A tyrosine stands among the helices of this target, a YafQ family toxin from an unclassified Bifidobacterium, with hydrophobic side chains, a histidine and a glutamate nearby. The binder is a nanobody, numbered sequentially along its chain. Every structure and every effect on binding described here comes from calculation rather than experiment.

Target sequence: MYELSFSKEFLRDAKKLKKKHYDMGKLYEVFHVLERGDAETLRRKYRDHQLKGDLKAYRELHVEADWLLIYRVEENILLITLMRTGSHDQLLR

Starting nanobody: QVQLVETGGGLVQPGGSLRLSCTASGFEFFIVNVTWYRQAPGKQRELVAVIYYDGDKTNYTDSVRGRFTISRDNTKNMVYLQMNSLKPEDTAVYYCNVRSLGSWGQGTQVTVSS

In silico complex, binder last:
Amino acid sequence: MYELSFSKEFLRDAKKLKKKHYDMGKLYEVFHVLERGDAETLRRKYRDHQLKGDLKAYRELHVEADWLLIYRVEENILLITLMRTGSHDQLLR
Amino acid sequence: QVQLVETGGGLVQPGGSLRLSCTASGFEFFIVNVTWYRQAPGKQRELVAVIYYDGDKTNYTDSVRGRFTISRDNTKNMVYLQMNSLKPEDTAVYYCNVRSLGSWGQGTQVTVSS
């Protein structure tokens, strides 16, 4: 079981998505999968993958088609830090 | 700025009640677990109650179970701790907390004295 930690940026991102009427229940579902460490579901359902270059410390998954979630994993302490979430356009700005 | 502020503490007689409030600025509680802790003089900070992000699932330390109730109002962006049947042993500074926040706030003092 992993513990979830939230960056300040993630908290701001989530507030914006709620205001835009995103289905936040889908985000809770992803949280449960992350907490369980269910790599199969992350890969198959959420297209989870490691980011490249300077962002190799981070992973990215798709809550939905244009709804990204970026996070990092510290395996030695079983900690997942949620970094950013939102559309490609919002996160690339 | 992301901040938590605790209010509602005070002086109360044994058997009395208080309701503590936790307000957030810069984020909303709907996405996070929120925990109440307390610290009595000369003791380590101890967990009191937690409310989980996935609905209203809650948990309590044994010494307060049945007497304290944690709750959340996402429309007001508030978390509460209703404390009933207060005992002198409940005297402490109470803090609300979200993992990922750095330093603790000032907390709110609860004093139960006859």
């Amino acid at each position: 079981m992993y513990e979830l930690s939230f960056s300040k940026e993630f908290l701001r991102d989530a507030k914006k998505l709620k205001k835009k009427h995103y289905d936040m229940g889908k985000l809770y579902e992803v949280f449960h999968v992350l907490e369980r460490g269910d790599a199969e579901t992350l890969r198959r359902k959420y297209r989870d993958h490691q980011l490249k270059g300077d962002l190799k410390a981070y992973r990215e998954l798709h809550v939905e088609a244009d709804w990204l979630l970026i996070y990092r994993v510290e395996e030695n302490i079983l900690l997942i830090t949620l970094m950013r979430t939102g559309s490609h356009d919002q996160l690339l700005r | 700025q992301v901040q938590l502020v605790e209010t509602g503490g005070g002086l109360v007689q044994p058997g009395g009640s208080l309701r503590l409030s936790c307000t957030a600025s810069g984020f909303e509680f709907f996405i996070v677990n929120v925990t109440w802790y307390r610290q009595a003089p000369g003791k380590q900070r101890e967990l009191v109650a937690v409310i989980y992000y996935d609905g209203d699932k809650t948990n309590y330390t044994d010494s307060v179970r049945g007497r304290f109730t944690i709750s959340r109002d996402n429309t007001k962006n508030m978390v509460y701790l209703q404390m009933n049947s207060l005992k002198p042993e409940d005297t402490a500074v109470y803090y609300c907390n979200v993992r990922s926040l750095g330093s603790w706030g000032q907390g709110t003092q609860v004093t139960v004295s006859s």

At the outset, the nanobody's CDR1 lies against the target's helices and its strand residue F6. CDR2 reaches the target's Y28, F31, H32 and E35, while CDR3 meets its E3, S5 and F6. This design is the first lead, and each round is judged against the current lead.

## Round 1: CDR1 and CDR3

The swaps are F27N/F30I/I31V/R99I. The binder's F27 touches target L11, its F30 rests on target A14, K18 and M24, and its I31 meets target F10, L27 and F31. Binder R99 forms a salt bridge with target E3.

Predicted affinity falls sharply, and no reliable pose emerges. Shrinking several hydrophobic side chains while removing a charge pair probably costs too much, though no single swap can be blamed.

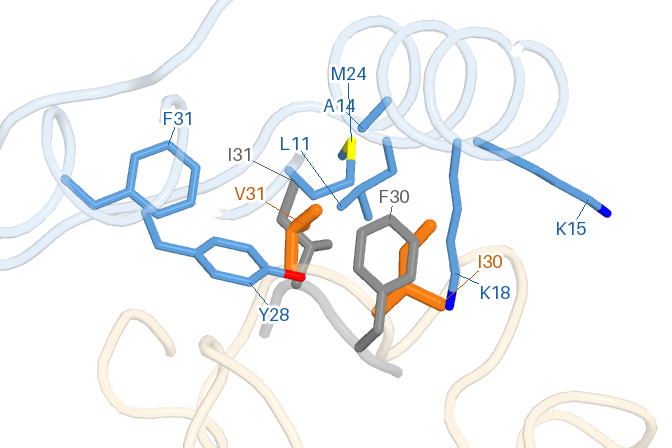
I31V and F30I near target L11, A14, M24 and F31, with old side chains gray, new ones orange and target residues blue. These views use one predicted model apiece and draw its polar contacts as dashes; the description keeps to bonds found in a majority of the models.

## Round 2: Position 57

K57R replaces a CDR2 lysine that has no lasting contact with the target.

Predicted affinity is essentially unchanged, so the swap is not kept. The arginine does form a salt bridge with target E35, but an exposed charge pair may gain little over contact with water.

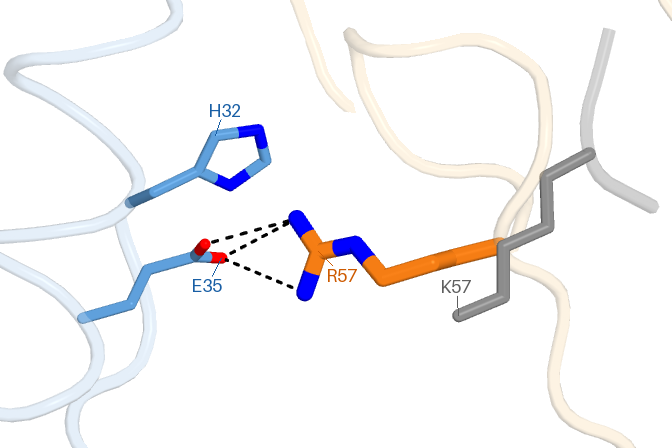
K57R beside target H32 and E35.

## Round 3: All three loops

In V32Y/Y52N/K57R/G102N, only the binder's V32 starts with a steady contact, against target F6.

The combination is predicted to strengthen binding and becomes the current lead. Binder Y32 spans target F6 and L11, N52 grazes target H32, and R57 and N102 make no steady contact. The pose shifts: binder I31 reaches target L11, and binder D54 meets target Y28 and hydrogen bonds to H32. Binder F27 loses its contact, and E28 and R99 lose their salt bridges. The larger ring may cover the hydrophobic surface better, but the credit belongs to the whole set.

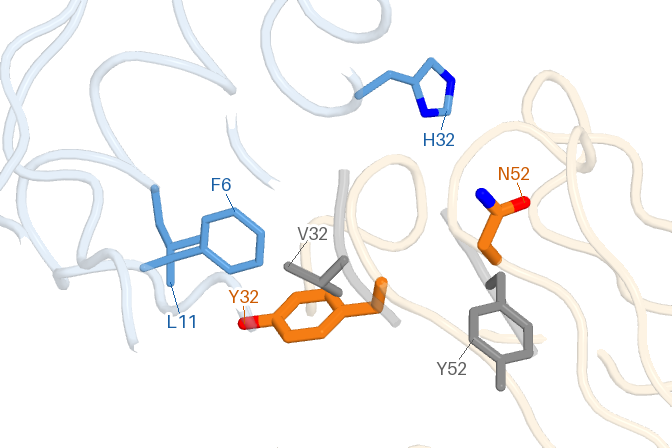
V32Y and Y52N with target F6, L11 and H32.

## Round 4: CDR1 and CDR2

Next comes E28D/I31L/N52Y/Y53R. Binder E28 leans on target K15, binder I31 on target F6, L11 and F31, and binder N52 lightly on target H32. The binder's Y53 lies against target Y28, F31, H32 and E35, hydrogen bonding to the last two.

The calculation strongly disfavors this variant and cannot place it confidently. Losing Y53 is a plausible cause, since a flexible arginine would struggle to reproduce both the ring's packing and its hydrogen bonds.

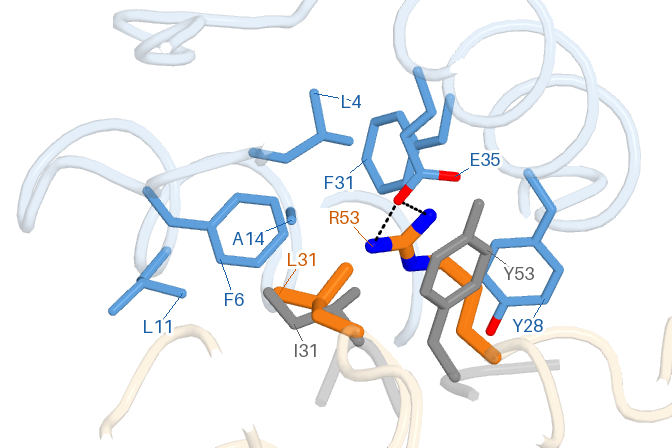
Y53R and I31L amid target F6, L11, Y28, F31 and E35.

## Round 5: Three rings and a glutamate

E28D/F30A/Y32F/Y53D alters the binder residues that touch target K15, the A14/K18/M24 patch, the F6/L11 pair and the surface around H32, respectively.

Predicted affinity decreases steeply, with no dependable pose. Two aromatic rings are gone, and an aspartate at binder position 53 could also repel target E35.

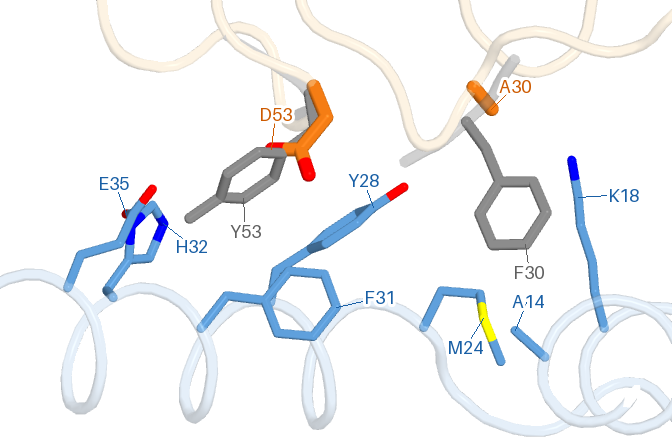
Y53D and F30A, overlaid on the lead's pose, near target A14, M24, Y28, H32 and E35.

## Round 6: Aspartate at 30

F30D is tested alone. The binder's phenylalanine sits against target A14, K18 and M24, while its backbone hydrogen bonds to target Y28.

This one swap is predicted to weaken binding greatly, and the pose becomes uncertain. Target K18 might seem to invite an acid, but a lysine's long stem is hydrocarbon. Together with the alanine and methionine, it likely forms a surface better suited to a ring.

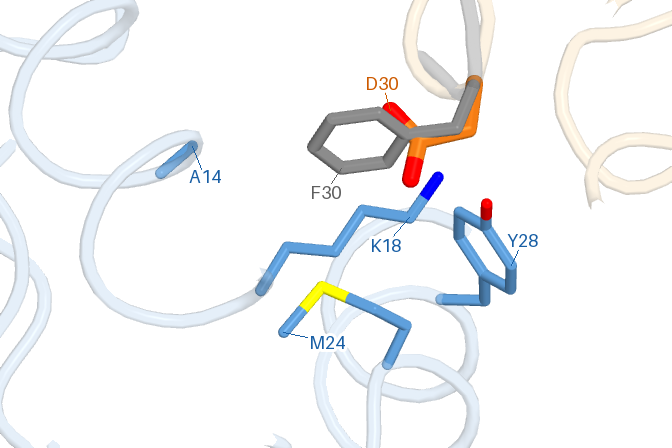
F30D, overlaid on the lead's pose, with target A14, K18, M24 and Y28.

## Round 7: Leucine at 31

I31L exchanges one isomer for another at a binder position touching target F6, L11 and F31.

Predicted affinity rises markedly, making this the current lead. The leucine keeps target F6 and F31 but no longer touches L11. It may settle more comfortably against the phenylalanines, although the contacts alone do not explain the gain. The same swap was present in round 4, which shows how companion changes can hide a useful one.

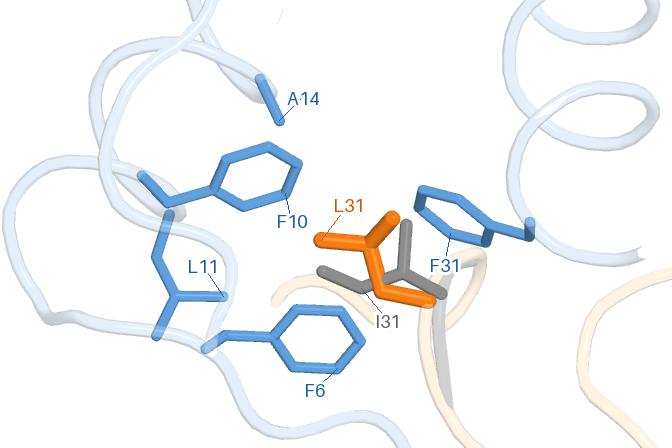
I31L among target F6, F10, L11, A14 and F31.

## Round 8: Positions 56 and 100

D56S/S100A changes two peripheral binder residues. D56 only brushes target H32, and S100 by now has no steady partner.

The pair is favored by the calculation and is carried forward. Binder S56 still brushes target H32, and A100 makes no lasting contact, so the contacts offer no explanation. Removing a negative charge from the loop facing target E35 may help.

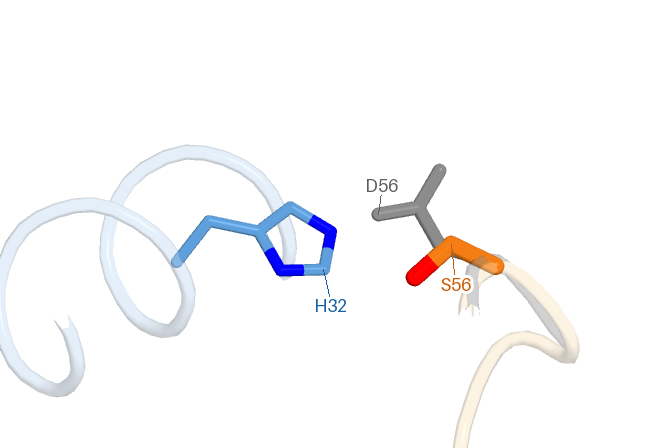
D56S next to target H32.

## Round 9: Valine, arginine, proline and glycine

The swaps are L31V/N52R/G55P/N102G. Binder L31 contacts target F6 and F31, binder N52 skims target H32, and G55 and N102 have no steady partners.

Predicted affinity drops a long way. Binder V31 retains both phenylalanine contacts, P55 grazes target Y28, and R52 forms a salt bridge with target E35. Binder E28 also pairs with target K15. However, binder R57 loses the bridge to E35 that it makes in the current lead, and binder Y32 loses target L11. One arginine may simply displace the other, while proline could strain the loop.

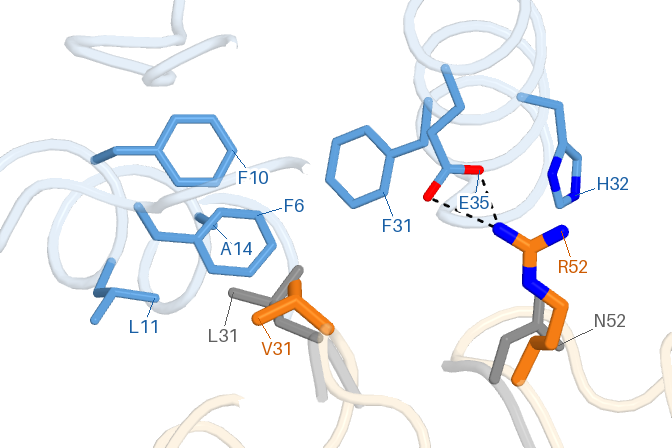
L31V and N52R with target F6, F31, H32 and E35.

## Round 10: Rearranging the aromatics

E28L/F30Y/Y53T/D54Y replaces the binder's contacts with target K15, the M24 patch and the Y28/H32 surface, including the hydrogen bonds from binder Y53 and D54 to target H32.

These swaps are predicted to weaken binding severely, leaving no trustworthy pose. A tyrosine at binder position 54 apparently cannot stand in for the one at 53, though the CDR1 changes may also contribute.

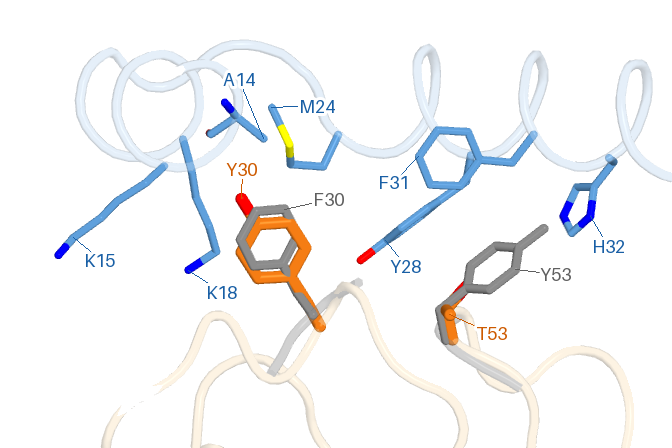
Y53T and F30Y, overlaid on the lead's pose, near target K18, M24, Y28, F31 and H32.

## Round 11: Positions 30, 32, 53 and 56

F30Y/Y32D/Y53V/S56N changes the binder rings lying on target M24, F6 and F31, respectively, plus the serine at the edge of target H32.

The set is heavily disfavored by the calculation, and its placement is unresolved. Aspartate is probably a poor partner for target F6 and L11, and valine cannot supply the side-chain hydrogen bonds of binder Y53.

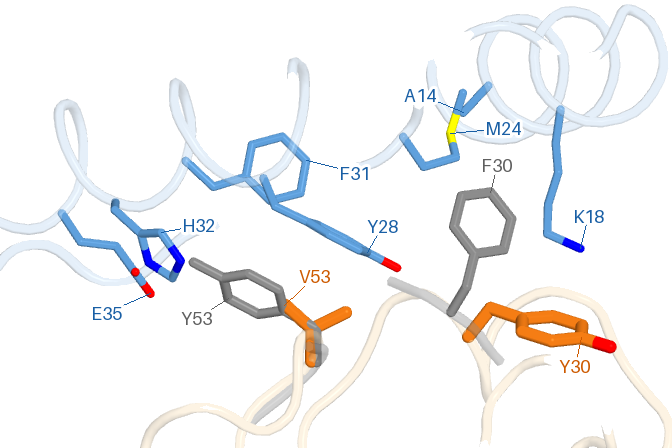
Y53V and F30Y, overlaid on the lead's pose, with target A14, M24, Y28, H32 and E35.

## Round 12: Isoleucine at 30

F30I puts an aliphatic side chain in place of the binder ring that covers target A14, K18 and M24.

Predicted affinity decreases substantially. The isoleucine keeps target K18 and M24 and the backbone hydrogen bond to target Y28, but no longer reaches A14. A new salt bridge from binder E28 to target K18 does not compensate. Read alongside F30D, this suggests that the patch needs the size and shape of the ring as well as its hydrophobicity.

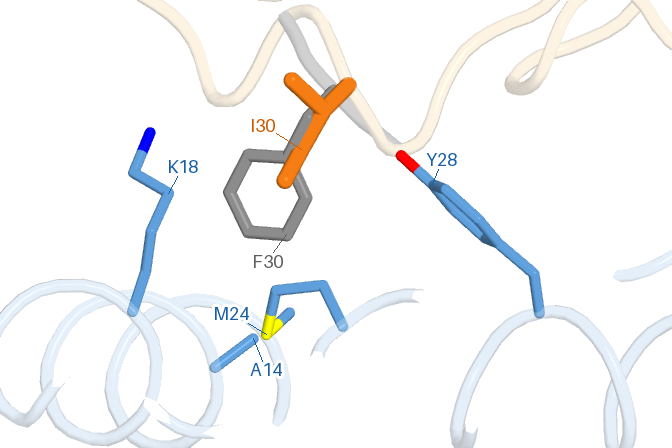
F30I against target A14, K18, M24 and Y28.

## Round 13: Alanine, tryptophan and two leucines

Y32A/Y53W/S56L/R57L acts on binder Y32, which covers target F6 and L11, and on three CDR2 residues around target H32 and E35.

Predicted affinity falls far below that of the current lead, with no credible pose. Tryptophan is aromatic but bulkier than tyrosine and lacks its hydroxyl. Losing the ring at binder position 32 and the salt bridge at 57 could matter just as much.

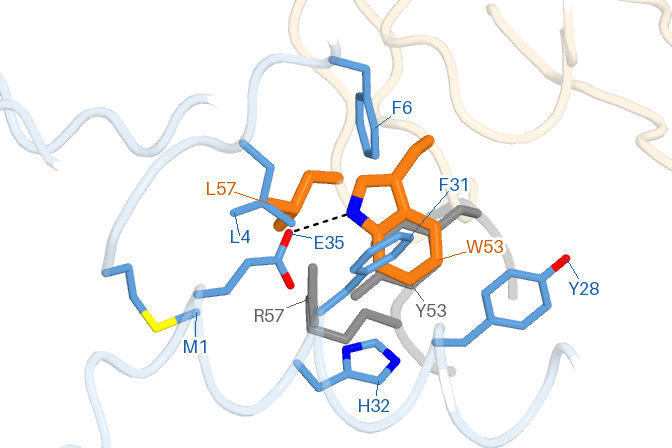
Y53W and R57L near target F6, Y28, F31, H32 and E35.

## Round 14: Positions 31, 53, 54 and 57

In L31K/Y53S/D54M/R57K, the outgoing binder leucine touches target F6 and F31. Binder Y53 and D54 hydrogen bond to target H32, and binder R57 pairs with target E35.

The calculation disfavors this variant by a wide margin and finds no convincing pose. Burying a lysine among phenylalanines is likely costly, and serine would leave much of the tyrosine's space empty.

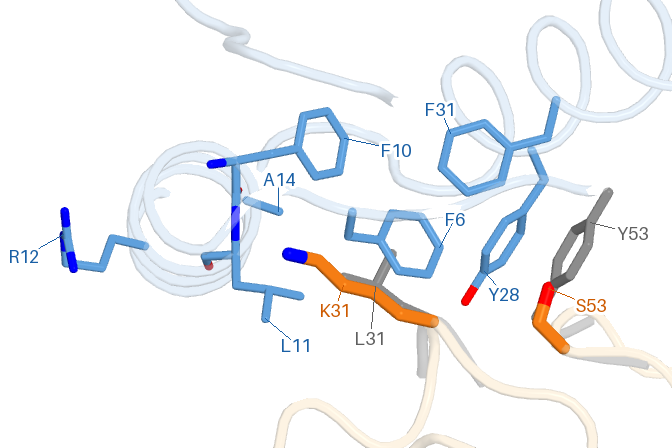
Y53S and L31K, overlaid on the lead's pose, with target F6, F10, L11, Y28 and F31.

## Round 15: Two arginines

F30R/Y32R replaces the binder rings on the target's A14/K18/M24 patch and F6/L11 pair.

The double swap is predicted to weaken binding dramatically, and no firm pose results. Both surfaces are largely nonpolar, and the nearby target lysines may repel the added positive charges.

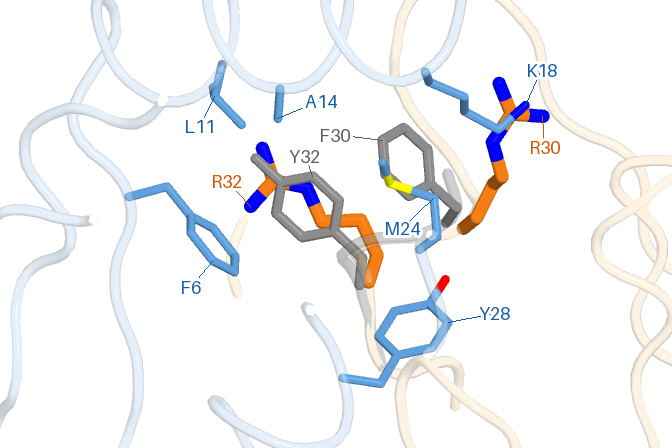
F30R and Y32R, overlaid on the lead's pose, near target F6, L11, A14, K18 and M24.

## Round 16: Positions 31 and 32

L31V/Y32F trims two neighboring binder residues, the first touching target F6 and F31, the second target F6 and L11.

Predicted affinity holds about level, and the current lead stays. Both replacements keep those contacts, which suggests that the hydroxyl of binder Y32 is dispensable. Valine is tolerated in this pairing, so it is unlikely to account by itself for round 9.

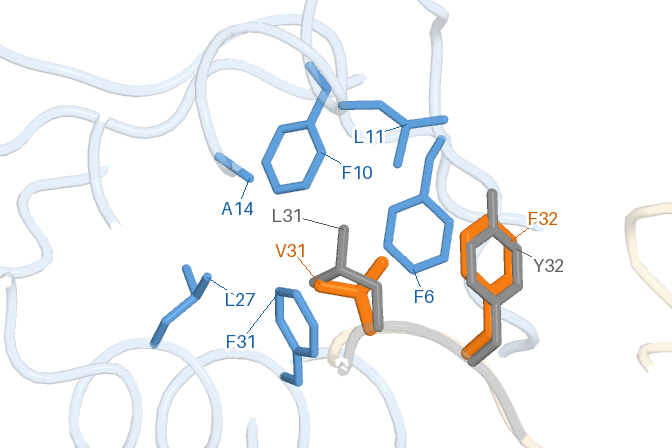
L31V and Y32F among target F6, F10, L11 and F31.

## The resulting design

The best design overall comes from round 8 and carries I31L/V32Y/Y52N/D56S/K57R/S100A/G102N. Its predicted affinity is far above that of the starting nanobody, and its interface is modelled with confidence. The framework contributes too, through a hydrogen bond from binder N74 to target Y28.

Final nanobody: QVQLVETGGGLVQPGGSLRLSCTASGFEFFLYNVTWYRQAPGKQRELVAVINYDGSRTNYTDSVRGRFTISRDNTKNMVYLQMNSLKPEDTAVYYCNVRALNSWGQGTQVTVSS

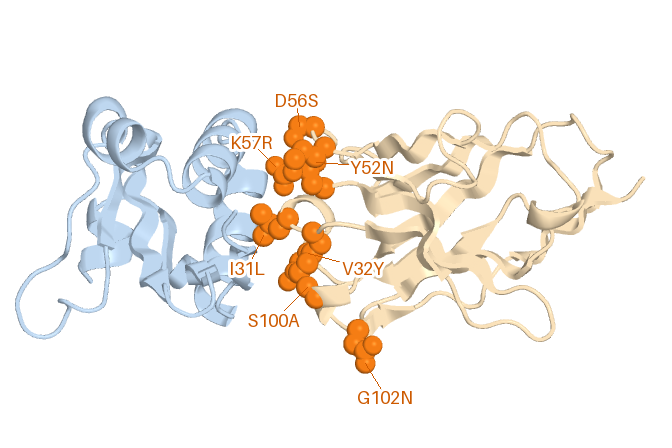
The whole final complex, with the target pale blue, the binder pale orange and side chains that differ from the start as orange spheres.

## What this target wants

The predictions favor an interface carried by binder positions 30, 31, 32 and 53. Position 30 has the clearest requirement, a phenylalanine over target A14, K18 and M24, since both aspartate and isoleucine are strongly disfavored on their own. Position 31 suits an aliphatic residue against target F6 and F31, with leucine much preferred to isoleucine. Position 32 suits an aromatic ring across target F6 and L11.

At binder position 53, the predictions favor tyrosine, which combines packing with hydrogen bonds to target H32 and E35. Every variant lacking it fares much worse, although it is never swapped alone. Binder D54 and R57 add polar contacts around it.

The calculations argue against placing charges on the hydrophobic patches, shrinking the rings, or giving up packing for a salt bridge at the rim.